# Side-chain changes in a nanobody designed against a YdhR family protein

Target, a YdhR family protein from Actinomycetota (possibly a single domain of it): MHAIMITFDLVDMSPERYARVSAELAPSFAAVPGLLTKLWLSDVDHTRRGGLYLFTDAPSADSFLASALARSVAQNPHFGDLNVQRFAVDETATALTQPGITVVPAPVTT

Starting binder, a nanobody (VHH) of 118 residues: EVQLQESGGGLVQAGGSLRLSCAASGSISRFYSMGWYRQAPGKQREVVAVIFSPGSTLYVDSVKGRFTISRDNAKNTVYLQMNSLKPEDTAVYYCNVEDARDLSKEEWGKGTLVTVSS

The predicted pose of the binder on its target:
Amino acid sequence: MHAIMITFDLVDMSPERYARVSAELAPSFAAVPGLLTKLWLSDVDHTRRGGLYLFTDAPSADSFLASALARSVAQNPHFGDLNVQRFAVDETATALTQPGITVVPAPVTT
Amino acid sequence: EVQLQESGGGLVQAGGSLRLSCAASGSISRFYSMGWYRQAPGKQREVVAVIFSPGSTLYVDSVKGRFTISRDNAKNTVYLQMNSLKPEDTAVYYCNVEDARDLSKEEWGKGTLVTVSS
Repeated sequence: MHAIMITFDLVDMSPERYARVSAELAPSFAAVPGLLTKLWLSDVDHTRRGGLYLFTDAPSADSFLASALARSVAQNPHFGDLNVQRFAVDETATALTQPGITVVPAPVTT
Repeated sequence: EVQLQESGGGLVQAGGSLRLSCAASGSISRFYSMGWYRQAPGKQREVVAVIFSPGSTLYVDSVKGRFTISRDNAKNTVYLQMNSLKPEDTAVYYCNVEDARDLSKEEWGKGTLVTVSS
């Protein structure tokens, strides 16, 4: 498993507008191939936002980072001080605290 | 493999409208995204509008309210309706698609020139 954390400041965008945009885009994030989950993040003051993305593997994470969806995040003028961090998941240690996390293969379409 | 054919570009006066079309043909799978990008001389290619498989859309701020992206899934065609055109919209417009199962599998059209005169 591979994790990505993307964080940014909201610039000239209200928390309410951010919530509406996020709700509209959520199905598009859910449809990203190899994305197991996205935790949507906010700091205490609701001025810094982001997501913690858990992918089945590093190639799926790489493909997302090069995608149209990720490019739109990176190029959004309302997202200041953009930070992207990448992590391989320590699956042995993670299983000791999160035994329910498993990699589920994407459905095969015929 | 997928082949993309753009059409609808041309010369138009400021305040005018154009409708771009991009038809996908060939070995076609379902798409995660279909979209329009543009590149003006001496500038980097930028996103204009994208429509995702669940139906949500993204626009660059400079075109919001003026441009509308839509798709016809039966025809594997994406459209860009461009209204209230400005000289700043002058660029080569490119169609892009991403595969529904592998986002690294993307295809680009050859581009169509849009020129907006003052």

The site was largely helical and drew mainly on two stretches of the target, Arg17 to Pro33 and Ser63 to His78. It mixed small and nonpolar side chains with accessible backbone groups and a few charges. All structures and outcomes described here were predicted by computation, and none was measured in an experiment. Residues are numbered sequentially along each chain, without an antibody numbering scheme.

In the starting design, the binder's first two variable loops, CDR1 and CDR2, gathered around target Ser28, while CDR3 lay against target Pro33, Ser63, Ser67 and Ala68. Target Arg71 formed a hydrogen bond with binder Tyr37 and a salt bridge with binder Glu106. Each variant made one change to the running best, initially this starting design, and was compared with it.

## 1. Ser53 to Val

Changing binder Ser53 to Val, in CDR2, gave a variant that ranked worse. The serine had only grazed target Ala31, and valine made no lasting contact. In CDR3, binder Leu103 also lost its packing against target Ser63. The branched side chain may have altered how the binder sat, although the local contacts offered little explanation.

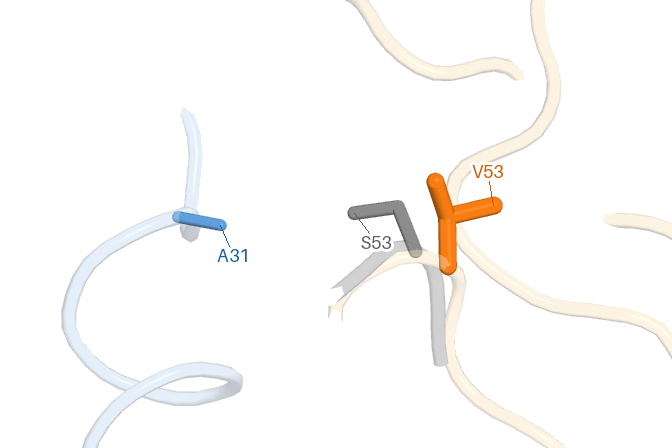
Binder Ser53 to Val beside target Ala31, with the old side chain in gray, the new one in orange and target residues in blue. In every panel, a dashed line is a polar contact in that particular model; the description keeps to bonds found in a majority of the models.

## 2. Arg30 to Gln

The change of binder Arg30 to Gln, in CDR1, left the ranking about the same and was not kept. Neither side chain engaged the target consistently, which suggests that the positive charge here contributed little to recognition.

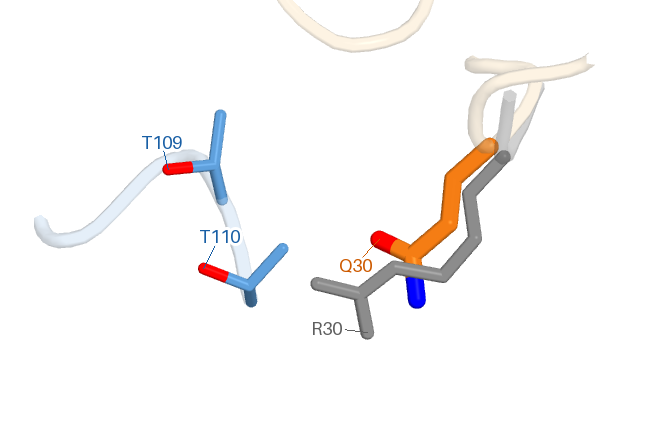
Binder Arg30 to Gln, shown with target Thr109 and Thr110.

## 3. Tyr32 to Arg

With Tyr32 changed to Arg in CDR1, the binder was far less likely to bind, by the model. Tyrosine had hydrogen-bonded to the backbone of target Ser28 and packed against target Ala31 and Val32. The arginine variant could not be placed reliably on the target. Arginine can donate hydrogen bonds, but a flexible, charged chain was probably a poor substitute for a ring on this nonpolar patch.

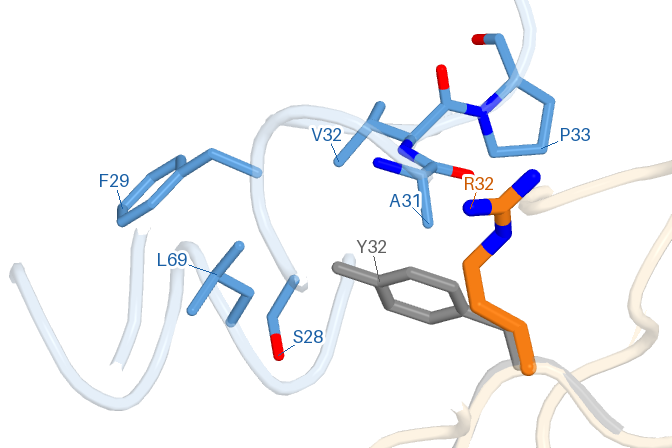
Binder Tyr32 to Arg, overlaid on the earlier design's pose near target Ser28, Ala31 and Val32.

## 4. Leu103 to Asn

The calculation disfavored changing binder Leu103 to Asn in CDR3. Leucine had rested against target Pro33, Ser63 and Ser67. Asparagine still touched Pro33 and Ser67, but a backbone hydrogen bond replaced the packing against Ser63. That bond apparently did not make up for exchanging a hydrocarbon surface for an amide, which is costly to remove from water.

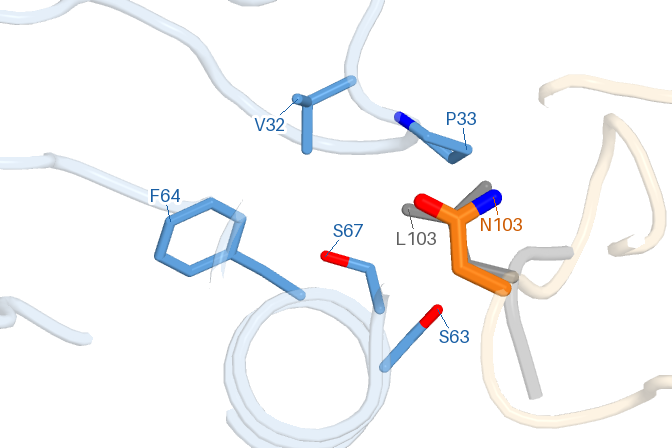
Binder Leu103 to Asn among target Pro33, Ser63 and Ser67.

## 5. Tyr32 to Lys

A variant changing binder Tyr32 to Lys scored far below the running best. It had no dependable bound arrangement to compare with tyrosine's contacts at target Ser28, Ala31 and Val32. Lysine and arginine both removed the ring and added a positive charge, so either feature could have caused their shared outcome.

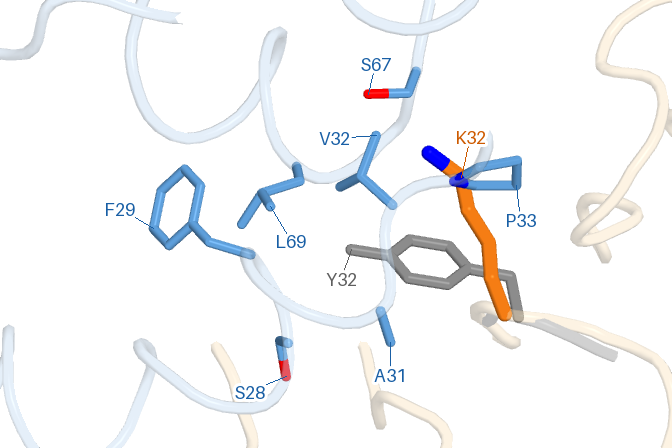
Binder Tyr32 to Lys, superimposed on the earlier design's pose with target Ser28, Ala31 and Val32.

## 6. Leu103 to Trp

Changing binder Leu103 to Trp was predicted to diminish binding sharply. Whereas leucine had fitted against target Pro33, Ser63 and Ser67, the model found no convincing placement for this variant. The indole ring was probably too large for the space. Together with the asparagine result, this suggested that both size and nonpolar character mattered here.

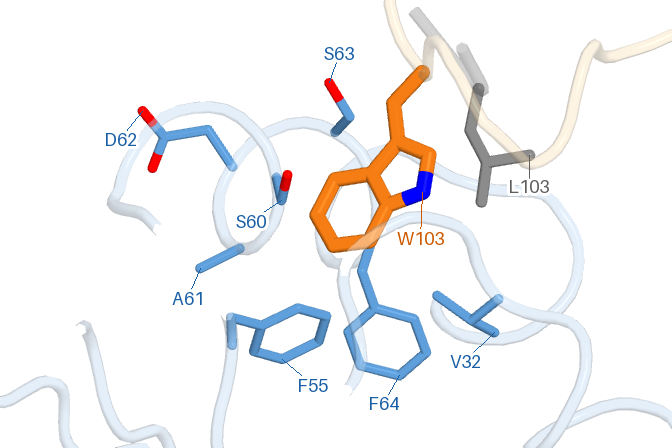
Binder Leu103 to Trp, laid onto the earlier design's pose near target Val32, Ser63 and Phe64.

## 7. Glu98 to Trp

The binder ranked far worse when Glu98, in CDR3, was changed to Trp. Glutamate had lain against target Ser67 and Ala68 and hydrogen-bonded to the backbone of Ala68. With tryptophan, the binder's position became uncertain. A bulky, rigid ring presumably could not reproduce this close polar approach to the main chain.

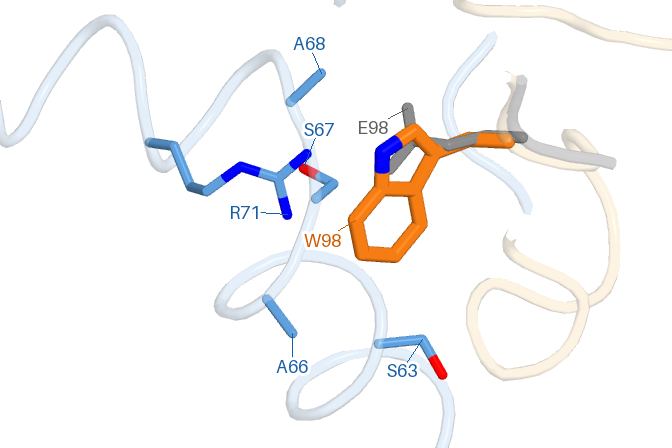
Binder Glu98 to Trp, overlaid on the earlier design's pose beside target Ala66, Ser67, Ala68 and Arg71.

## 8. Arg101 to Glu

Changing binder Arg101 to Glu, in CDR3, made no appreciable difference to the ranking, and the starting design remained the running best. Both residues merely brushed target Pro33. Tolerance of a full charge reversal implied that this side chain was peripheral, despite lying between two sensitive positions in the loop.

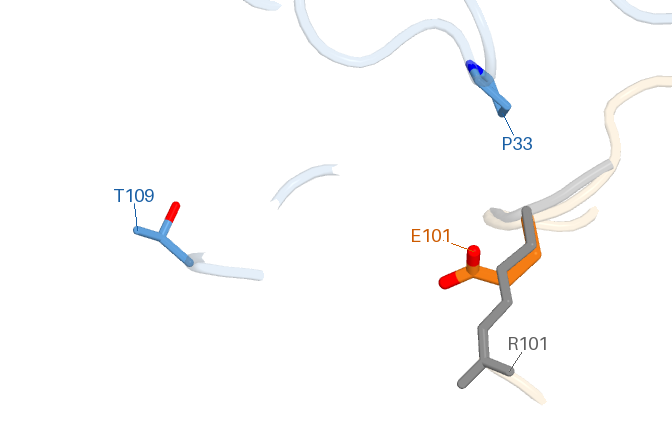
Binder Arg101 to Glu, shown with target Pro33 and Thr109.

## 9. Ser53 to Asn

The variant with binder Ser53 changed to Asn scored below the running best. Serine's faint contact with target Ala31 disappeared, and the neighboring binder Pro54 stopped packing against target Ser28. Since polar asparagine and nonpolar valine were both disfavored, their greater size seemed a likelier cause than their polarity.

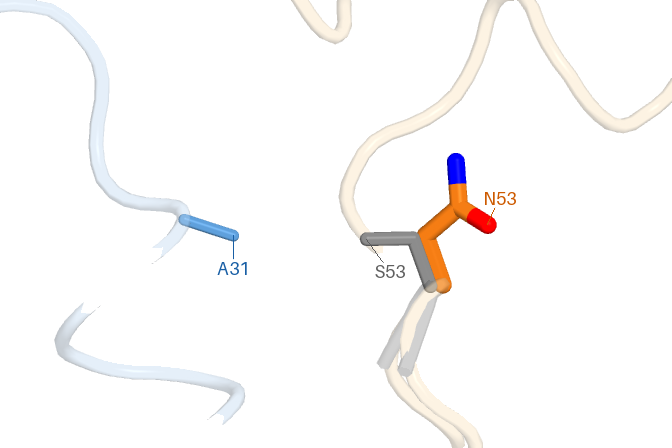
Binder Ser53 to Asn beside target Ala31.

## 10. Ser56 to Asn

Changing binder Ser56 to Asn, in CDR2, was predicted to boost binding, and this variant became the running best. Serine had hydrogen-bonded to target Ser28. Asparagine instead bonded to the backbone of target Glu24 and packed against target Pro27. The longer side chain apparently reached a more useful part of the helix, enough to outweigh any cost of the packing lost between binder Pro54 and target Ser28.

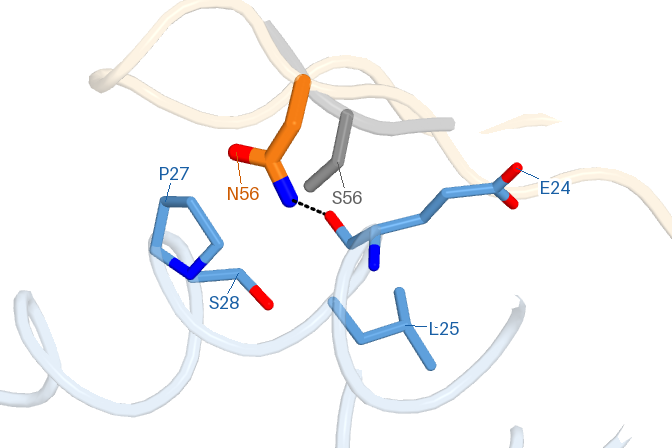
Binder Ser56 to Asn with target Glu24, Leu25, Pro27 and Ser28.

## 11. Pro54 to Ser

On the design now carrying Asn56, changing binder Pro54 to Ser ranked worse. This CDR2 proline had packed against target Pro27 and Ala31, whereas serine only skimmed target Pro27 and Ser28. Binder Asn56 gained a hydrogen bond to target Ser28, but that did not compensate. Proline probably supplied both a compact nonpolar surface and a restraint on the loop's shape.

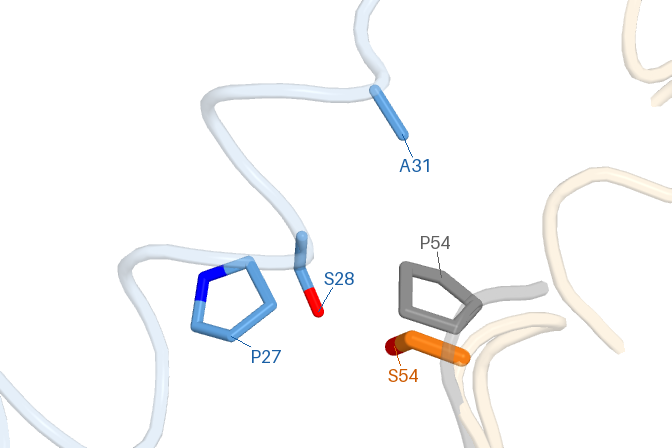
Binder Pro54 to Ser near target Pro27, Ser28 and Ala31.

## 12. Glu98 to Gln

The calculation favored changing binder Glu98 to Gln, which was carried forward with Asn56 in the new running best. Glutamine kept the packing against target Ser67 and the hydrogen bond to the backbone of target Ala68. It no longer packed against Ala68, but added a bond to the backbone of target Ala66. Binder Leu103 also gained a backbone hydrogen bond to target Ser63.

Glutamine is close to glutamate in shape, but its neutral amide can donate hydrogen bonds as well as accept them. That probably suited a stretch of main chain presenting carbonyl oxygens, and it may also have spared the cost of partly burying a charge.

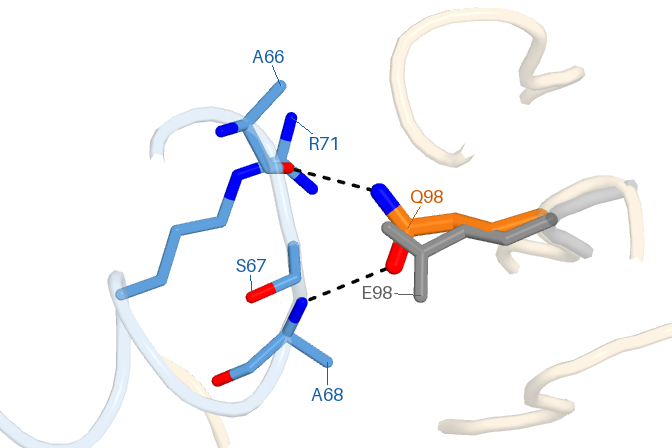
Binder Glu98 to Gln alongside target Ala66, Ser67, Ala68 and Arg71.

## 13. Phe52 to His

With Phe52 changed to His in CDR2, the binder scored far below the running best. Phenylalanine had bridged the two stretches of the site, touching target Ser28 and Leu69. Histidine stayed against Ser28 and even hydrogen-bonded to it, but lost Leu69. Hydrophobic contact with the leucine thus appeared to be worth much more than the bond offered by a smaller, more polar ring.

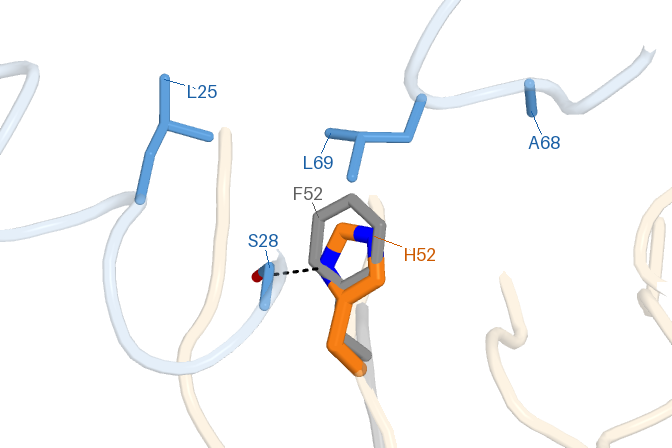
Binder Phe52 to His among target Leu25, Ser28, Ala68 and Leu69.

## 14. Ser53 to Glu

Changing Ser53 to Glu left the binder less likely to bind, by the model. Glutamate gave up serine's light touch on target Ala31 without finding a stable partner, and binder Val50 lost the packing it had by then made against target Ala68. Every replacement tried for this serine was larger and ranked worse, consistent with a need for a small residue that preserves the shape of CDR2.

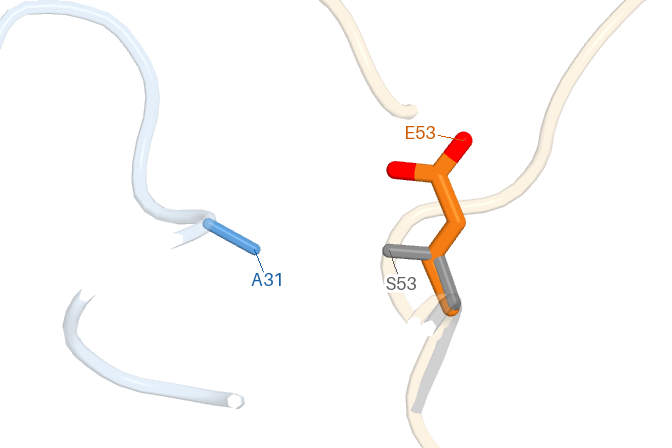
Binder Ser53 to Glu beside target Ala31.

## 15. Leu58 to Pro

The change of binder Leu58 to Pro, in CDR2, was strongly disfavored by the calculation. In the running best, leucine lay against target Leu25 and Ser72, while the proline variant yielded no trustworthy complex. Proline has less reach, restricts the backbone and lacks an amide hydrogen, so lost packing and local distortion were both plausible causes.

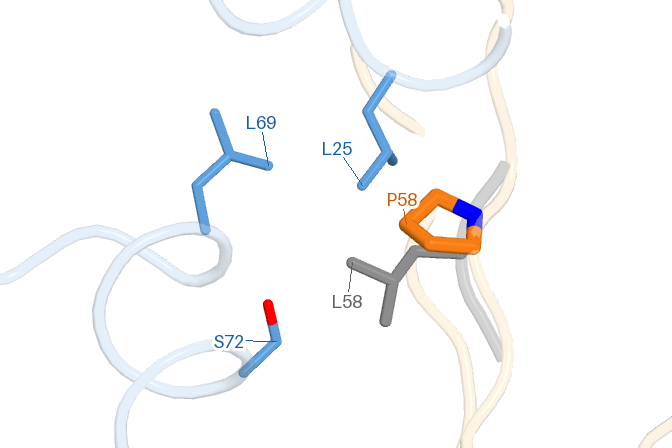
Binder Leu58 to Pro, superimposed on the earlier design's pose with target Leu25, Leu69 and Ser72.

## 16. Leu103 to Trp

Binder Leu103 to Trp, now tried alongside Asn56 and Gln98, again ranked far worse. Leucine had packed against target Pro33, Ser63 and Ser67, with a backbone hydrogen bond to Ser63, and once more the variant could not be positioned with confidence. Gains elsewhere evidently did not relieve what looked like a local limit on size.

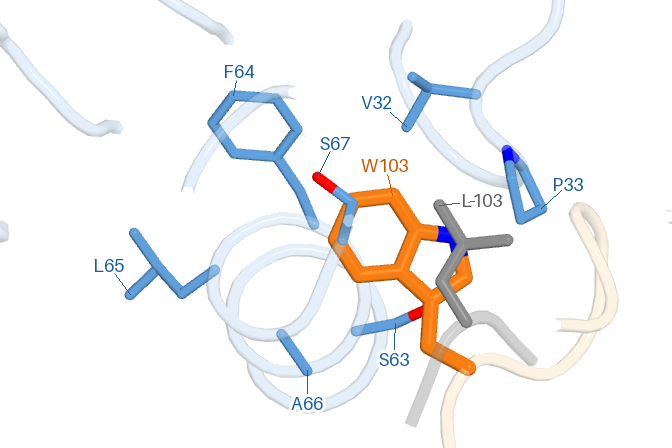
Binder Leu103 to Trp, laid onto the earlier design's pose among target Pro33, Ser63 and Ser67.

## 17. Asn56 to Gly

Changing binder Asn56 to Gly was predicted to diminish binding greatly. The hydrogen bond to the backbone of target Glu24 and the packing against target Pro27 gave way to glancing contacts with target Glu24 and Ser28. Elsewhere, binder Phe52, Pro54 and Gln98 gained packing against target Leu25, Ser28 and Ala68, respectively, while binder Val50 lost its contact with Ala68. This resettling apparently could not replace the amide, and glycine may also have loosened the loop.

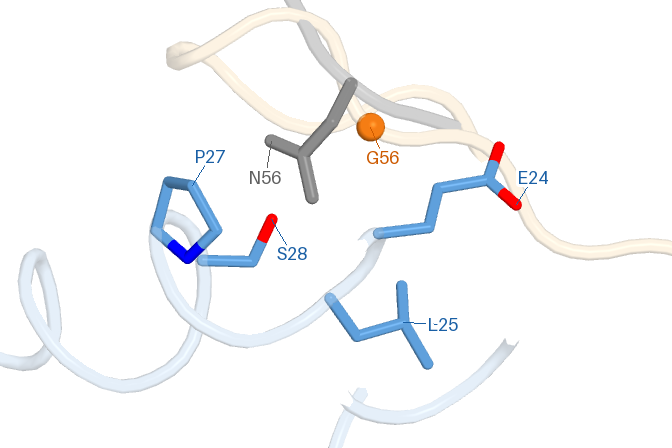
Binder Asn56 to Gly with target Glu24, Leu25, Pro27 and Ser28.

## The resulting design and the target's preferences

The best design overall was variant 12, which combined Ser56 to Asn with Glu98 to Gln. It ranked far better than the starting design, and its interface was predicted with confidence.

Final binder sequence: EVQLQESGGGLVQAGGSLRLSCAASGSISRFYSMGWYRQAPGKQREVVAVIFSPGNTLYVDSVKGRFTISRDNAKNTVYLQMNSLKPEDTAVYYCNVQDARDLSKEEWGKGTLVTVSS

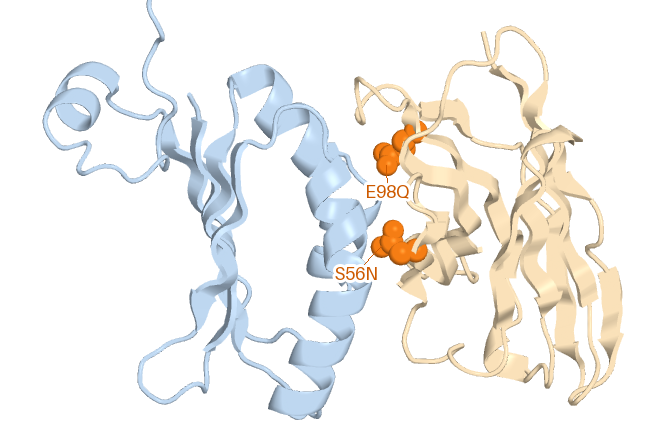
The whole final complex, with the target in pale blue, the binder in pale orange and the changed binder side chains, Asn56 and Gln98, as orange spheres.

The predictions favored neutral amides where the binder met the target's backbone: Asn56 at target Glu24, and Gln98 at target Ala66 and Ala68. Around these they favored fitted, largely nonpolar surfaces. Aromatic binder Tyr32 covered target Ala31 and Val32, and binder Phe52 reached target Leu69. Binder Pro54 met target Pro27, while the medium-sized Leu58 and Leu103 lay against target Leu25 and Pro33, respectively. Binder Tyr37 and Glu106 engaged target Arg71, and binder Asp61 paired with target Arg17, although no variant tested these contacts.

By the same predictions, the changes to avoid were positive chains in place of the ring at binder position 32, polar replacements at 52, 54 and 103, tryptophan at 98 or 103, glycine at 56 and proline at 58. Position 53 was best left as a small serine, whereas 30 and 101 tolerated the charge changes tried. New hydrogen bonds were favored when a side chain reached the target's backbone while keeping close contact, and disfavored when they came at the expense of a nonpolar side chain that already fitted.